A nanobody against a YCII-related domain protein

A cysteine sits in a short helix near the end of a YCII-related domain protein from unclassified Syntrophaceae, flanked by an alanine and a phenylalanine. That patch and a neighbouring helix and loop formed the site for a nanobody, which was then edited, each new design being compared with the best so far, called the reference. All structures and outcomes here were computed, and none was measured in an experiment.

The target: MVIITSRYTKPLEVIDSLLAEHRAFLAEHYRQSKFIVSGPQNPRVGGAILATVGIDEAREIMKKDPFTVHGAAEYSFIEFTPGSHDPRFACFLK

The starting nanobody: DVQLQESGGGLVQAGGSLRLSCAASGSIDDFGMLGWWRQAPGKEREFVARILRSGSTKLADSVKGRFTISIDSAENTLALQMNRLKPEDTAVYYCFAFGTRFYWGQGTQVTVSS

Backbone model:
């Protein structure tokens, strides 16, 4: 499981112009059961994604993000093994 | 907005079987995950089973070997086959779909008498 964080490298006006494409990219990876939850950081300096995949696959997936393609964000990845979870999270685990 | 509707609940004797169905107003192919939760009186909701678009399934340990989850793509429905039912399976069963958020059905009552 991977925590993906981003930092925007372009003004928010550029980020906003890419949001529709970015949301389509996210929706496809939810549809493939690769993303669990995502959203903007507070304050809005980047975003966060929780992914079911391993770190190498996460890196490959994020190359296709419109923010990456347009040089508008940089990504960081933290891989971890789920040890404990709330029972409501059971559907996302093997 | 997606609407989910469960059917097939009812009263059954212990050792019996029921088949629950869940109909969706939109295409079930739009979701990465579909599944079932249940809630017994005075208890929190409990995970029962889920199926991914890949066909991969997971069942709760309490129902493994007795329940089977499936999708009927032609009917655009999710099903839960429940065999060898026990009194502890008595609950309201909720269908769910997960895309970018959860969608829930209204629930169907399953009552297993001893």

Residues are numbered sequentially along each chain, with no antibody numbering scheme. In the starting model, the nanobody's M33, W37, F47, F98 and F102 covered the target's R88, A90, C91 and F92. Its R50 and K58 hydrogen-bonded to the target backbone in that stretch, while its CDR loops also reached the target's Y30, R31 and S33. This design was the first reference.

Where L52F was made in CDR2, the nanobody's predicted affinity slipped. The leucine had rested against the target's S33, and with phenylalanine the model could not place the binder reliably. A rigid ring may have been too bulky beside that small loop residue.

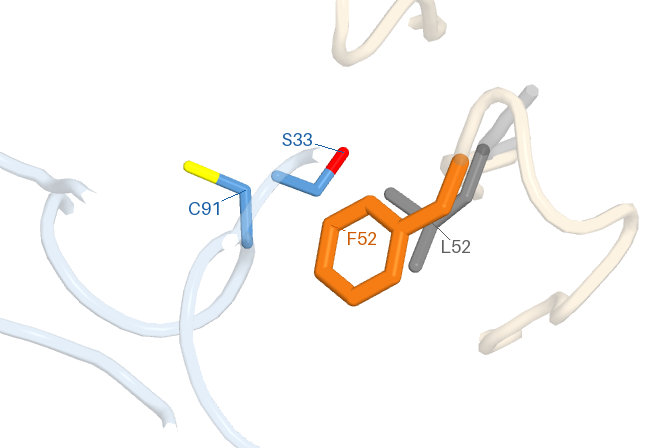
L52F near the target's S33 and C91, with the old side chain in gray, the new one in orange and target residues in blue. These views use one predicted model apiece and draw its polar contacts as dashes; only those that persist from model to model count as bonds in the text.

Per the model, binding after D30T/G32Y/L52F moved sharply downward from the reference. In CDR1, D30 had only grazed the target's R31, and G32 had used its backbone to hydrogen-bond to the target's S33. The new pose was uncertain. Putting tyrosine in place of glycine may have added crowding to that suspected at position 52, but neither CDR1 replacement was tested alone.

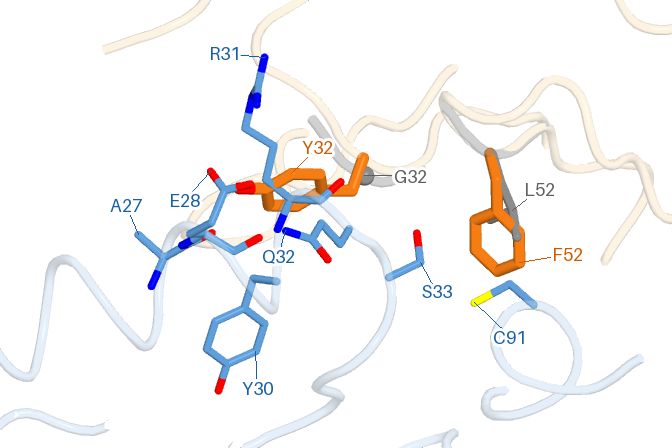
G32Y and L52F laid onto the earlier design's pose, near the target's Y30, R31, Q32 and S33.

When the binder took on F102I in CDR3, its expected engagement with the target was severely impaired. F102 had lain against the target's C91 and F92, and the isoleucine design had no dependable pose. A flat ring suits a sulfur and another aromatic ring, and a shorter, branched side chain probably could not cover them as well.

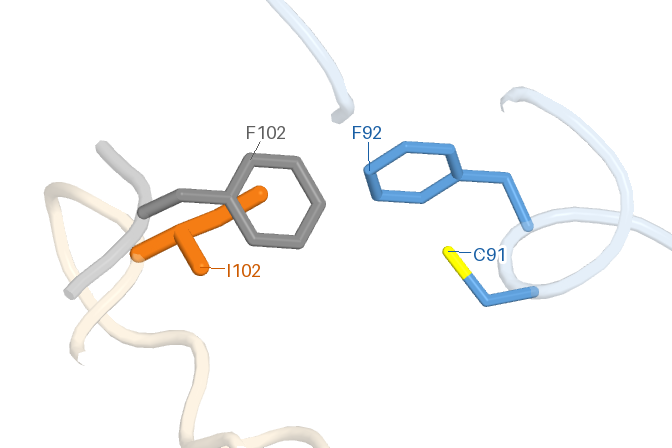
F102I beside the target's C91 and F92.

With L52Y, predicted affinity fell steeply. The model again failed to settle on a complex once the leucine next to the target's S33 became aromatic. Tyrosine's hydroxyl could in principle pair with a serine, but it also lengthens the ring, and the result fitted a shortage of room.

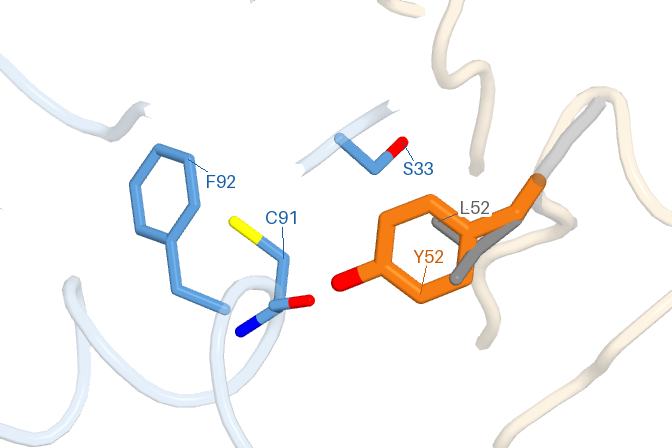
L52Y laid onto the earlier design's pose, near the target's S33, C91 and F92.

After L34T in CDR1, modelled binding moved neither up nor down to any real degree. Neither leucine nor threonine kept a steady contact with the target, which probably explains the indifference. The starting design remained the reference.

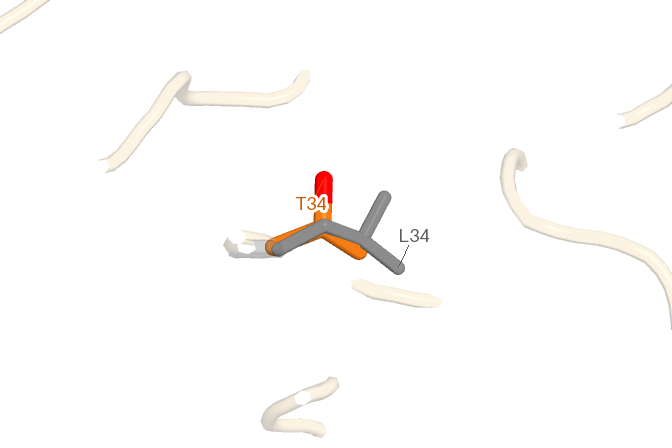
L34T, with no target residue close enough to be drawn.

Given M33F/R53N/G99S, one replacement in each CDR, the binder was expected to engage far more weakly. M33 had covered the target's C91 and F92, R53 had leaned on the target's R31 despite their shared positive charge, and G99 had brushed the target's Y30. Asparagine removed the like charge but also shortened the side chain. With no reliable pose, this design alone could not show which change did the harm.

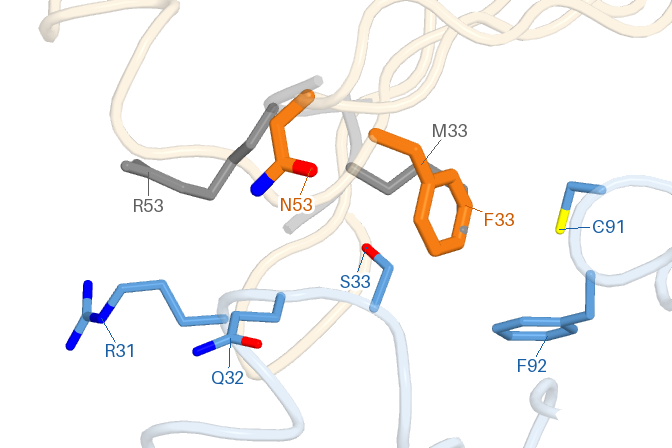
M33F and R53N near the target's R31, Q32, S33, C91 and F92.

Where R53D/K58L/F96M was introduced, predicted affinity dropped a long way. Aspartate in CDR2 offered an opposite charge to the target's R31, and F96 in CDR3 had only skimmed the target's C91. But K58, also in CDR2, had hydrogen-bonded to the backbone of the target's A90 and L93 while lying along L93 and K94. A leucine side chain cannot make such bonds, so it was a plausible culprit, though the change was not isolated and the pose was unresolved.

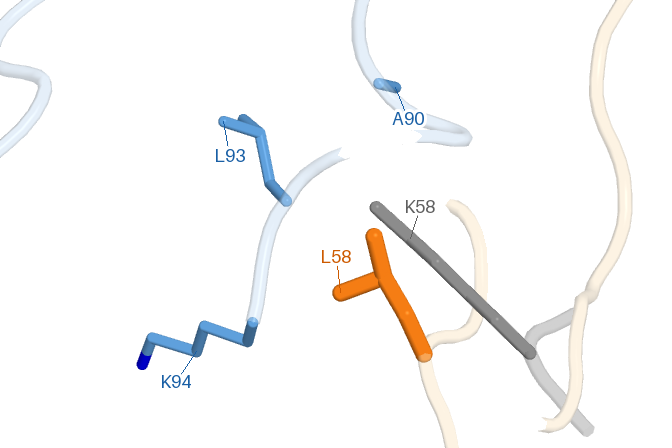
K58L beside the target's A90, L93 and K94.

According to the model, M33F/L52A/T100A moved binding upward, and this design became the reference. The binder's F33 kept methionine's contact with the target's F92, left C91, and reached the target's S33 and I36. A52 only just met the target's S33, while A100 in CDR3 sat against the target's Y30 as threonine had. Nearby, the binder's F96 settled onto C91, and its R53 shifted from the target's R31 to Q32 and made a backbone hydrogen bond to S33. Trimming position 52 may have made room for the ring at 33, but the gain belonged to the replacements as a set.

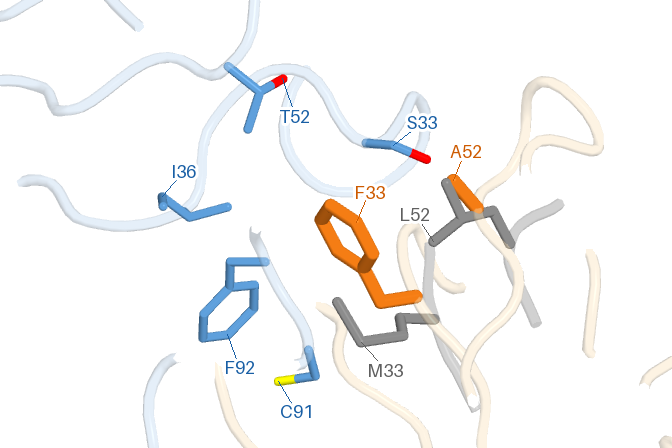
M33F and L52A among the target's S33, I36, T52, C91 and F92.

Once the new reference took on A52G, its predicted engagement was badly impaired and its pose became uncertain. The alanine's faint contact with the target's S33 hardly explains so large a loss. Glycine may have loosened CDR2, so this position seemed to need a side chain, though not an aromatic one.

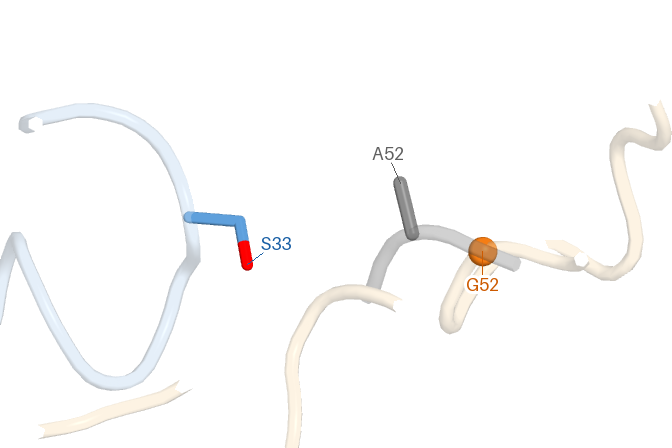
A52G next to the target's S33.

With D30E/S54G/F96E, computed affinity fell heavily. The binder's D30 and S54 had been marginal neighbours of the target's R31 and S33, whereas F96 now lay against the target's C91. A charged glutamate on that largely nonpolar patch was a likely liability, although the model gave no trustworthy pose and another glycine in CDR2 might also have contributed.

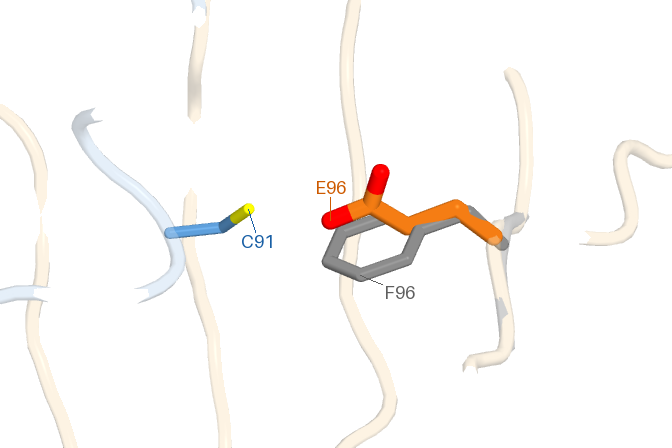
F96E laid onto the earlier design's pose, beside the target's C91.

Following G99S alone, modelled binding rose, making this the next reference. The glycine in CDR3 had no steady target contact in the previous reference, but serine hydrogen-bonded to the backbone of the target's R31. A small hydroxyl suits the end of a helix, where backbone carbonyls often lack partners, and it apparently outweighed the loss of backbone bonds from the binder's G32 and R53 to the target's S33. Since M33F and G99S had now both been accepted, suspicion for their earlier joint failure fell on R53N, although that design also still carried L52 and T100.

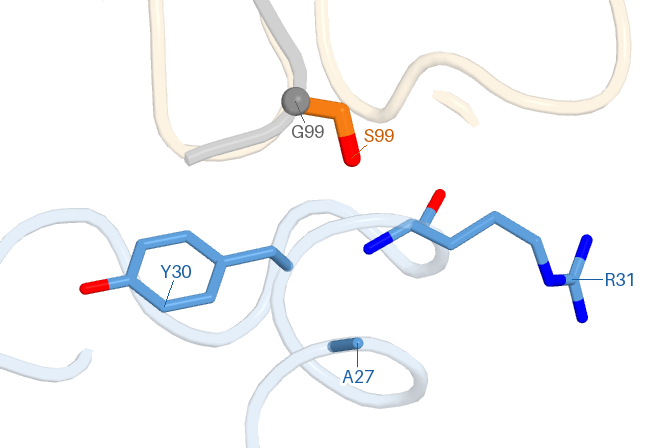
G99S near the target's A27, Y30 and R31.

When the binder acquired A100L, its expected engagement suffered greatly. Leucine touched the target's Y30 just as alanine had, and the backbone bonds from the binder's G32 and R53 to the target's S33 even returned. The contacts therefore did not explain the loss. Threonine and alanine had both been accommodated, so leucine may simply have been too large.

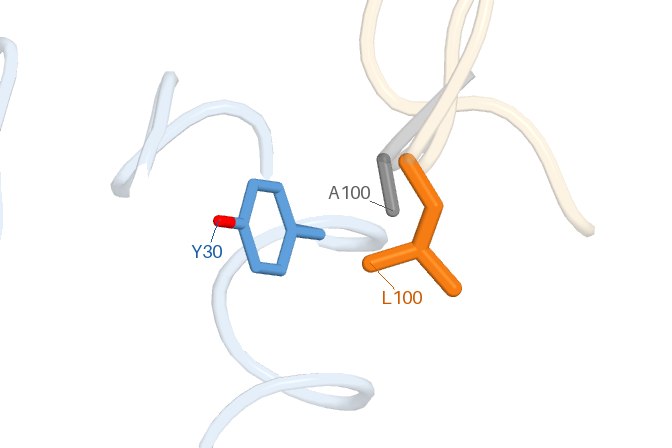
A100L against the target's Y30.

Where S99V was made, predicted affinity declined. Valine leaned on the target's Y30 but could not reproduce serine's hydrogen bond to the R31 backbone, and the binder's F33 lost touch with the target's I36. The G32 and R53 bonds to the target's S33 came back without rescuing the design. Serine had now beaten both glycine and valine, which pointed to its hydroxyl as the useful feature.

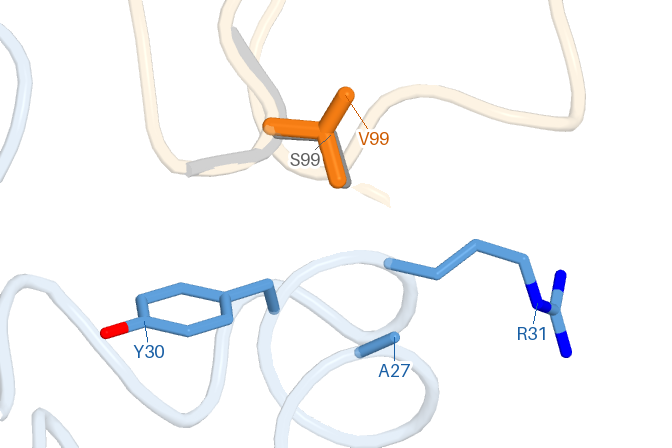
S99V near the target's A27, Y30 and R31.

In the model, F96V sent binding far below the reference. Valine made no lasting contact with the target, leaving C91 without the phenylalanine that had rested on it. The binder's F33 and W37 picked up C91, but F33 gave up the target's S33 and I36, and W37 gave up R88. Although the binder's G32 regained its bond to S33, shrinking one ring seemed to have pulled its neighbours away from their own partners.

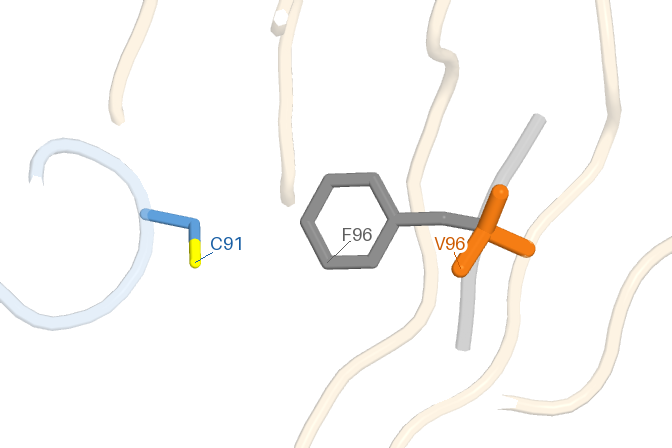
F96V beside the target's C91.

With F33T in CDR1, the binder was expected to engage much less well. The phenylalanine had spanned the target's S33, I36 and F92, and without it no convincing pose emerged. Threonine is shorter and more polar than either phenylalanine or the original methionine, and probably could not fill this hydrophobic space.

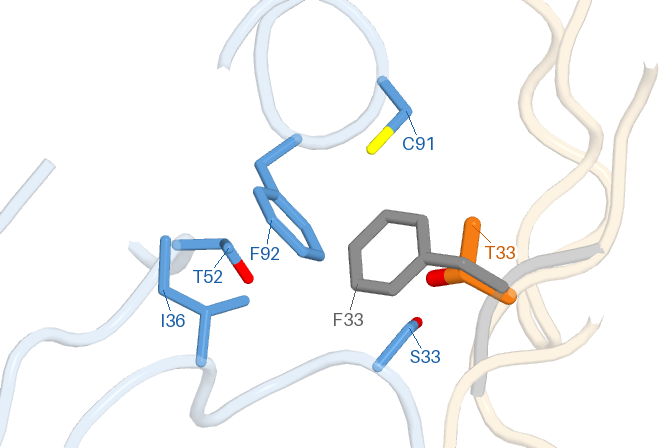
F33T laid onto the earlier design's pose, among the target's S33, I36, T52, C91 and F92.

After S54Q in CDR2, predicted affinity climbed, and this design became the reference. The serine had scarcely reached the target's S33. Glutamine lay against the target's K34 and hydrogen-bonded to S33 through its own backbone, and the binder's R53 recovered its backbone bond to S33 too. A long, neutral, polar side chain can lie along a lysine without repelling it, which may have helped seat the loop.

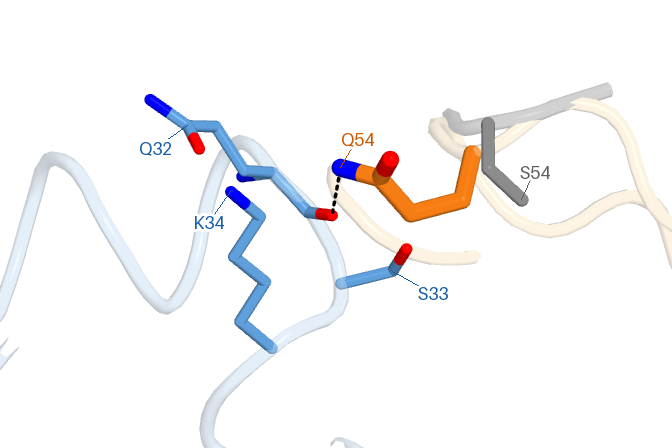
S54Q near the target's Q32, S33 and K34.

That design was the best overall. It carried M33F/L52A/S54Q/G99S/T100A, had a confidently modelled interface, and was predicted to bind far better than the starting nanobody.

Its sequence: DVQLQESGGGLVQAGGSLRLSCAASGSIDDFGFLGWWRQAPGKEREFVARIARQGSTKLADSVKGRFTISIDSAENTLALQMNRLKPEDTAVYYCFAFSARFYWGQGTQVTVSS

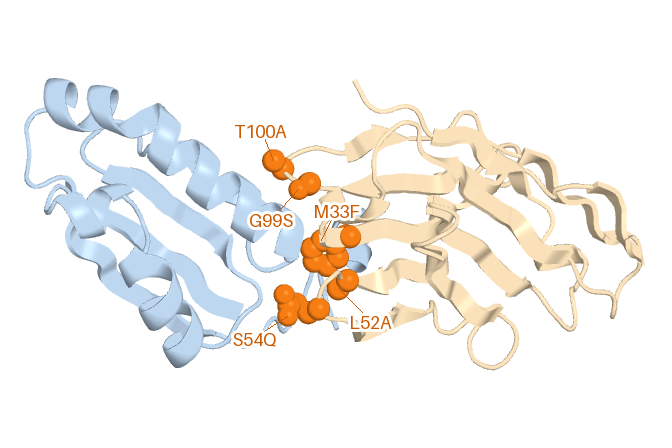
The final complex, with the target in pale blue, the binder in pale orange and the side chains that differ from the start as orange spheres.

For this target, the predictions favored aromatic cover over C91, F92 and I36, supplied by the binder's F33, F96 and F102. Each did much worse when changed alone to a smaller, branched residue. The binder's W37, F47 and F98 completed that surface and its R50 bonded to the target backbone, though none of these was varied. R53 and K58 also looked worth keeping, with the caveat that they were only replaced in combinations.

Around the target's Y30 to K34, the predictions favored serine at binder position 99 to reach the R31 backbone, glutamine at 54 to lie along K34, and alanine at 52 and 100 as part of the set with F33. They argued against aromatics or glycine at 52, valine at 99, leucine at 100 and, less certainly, a negative charge at 96.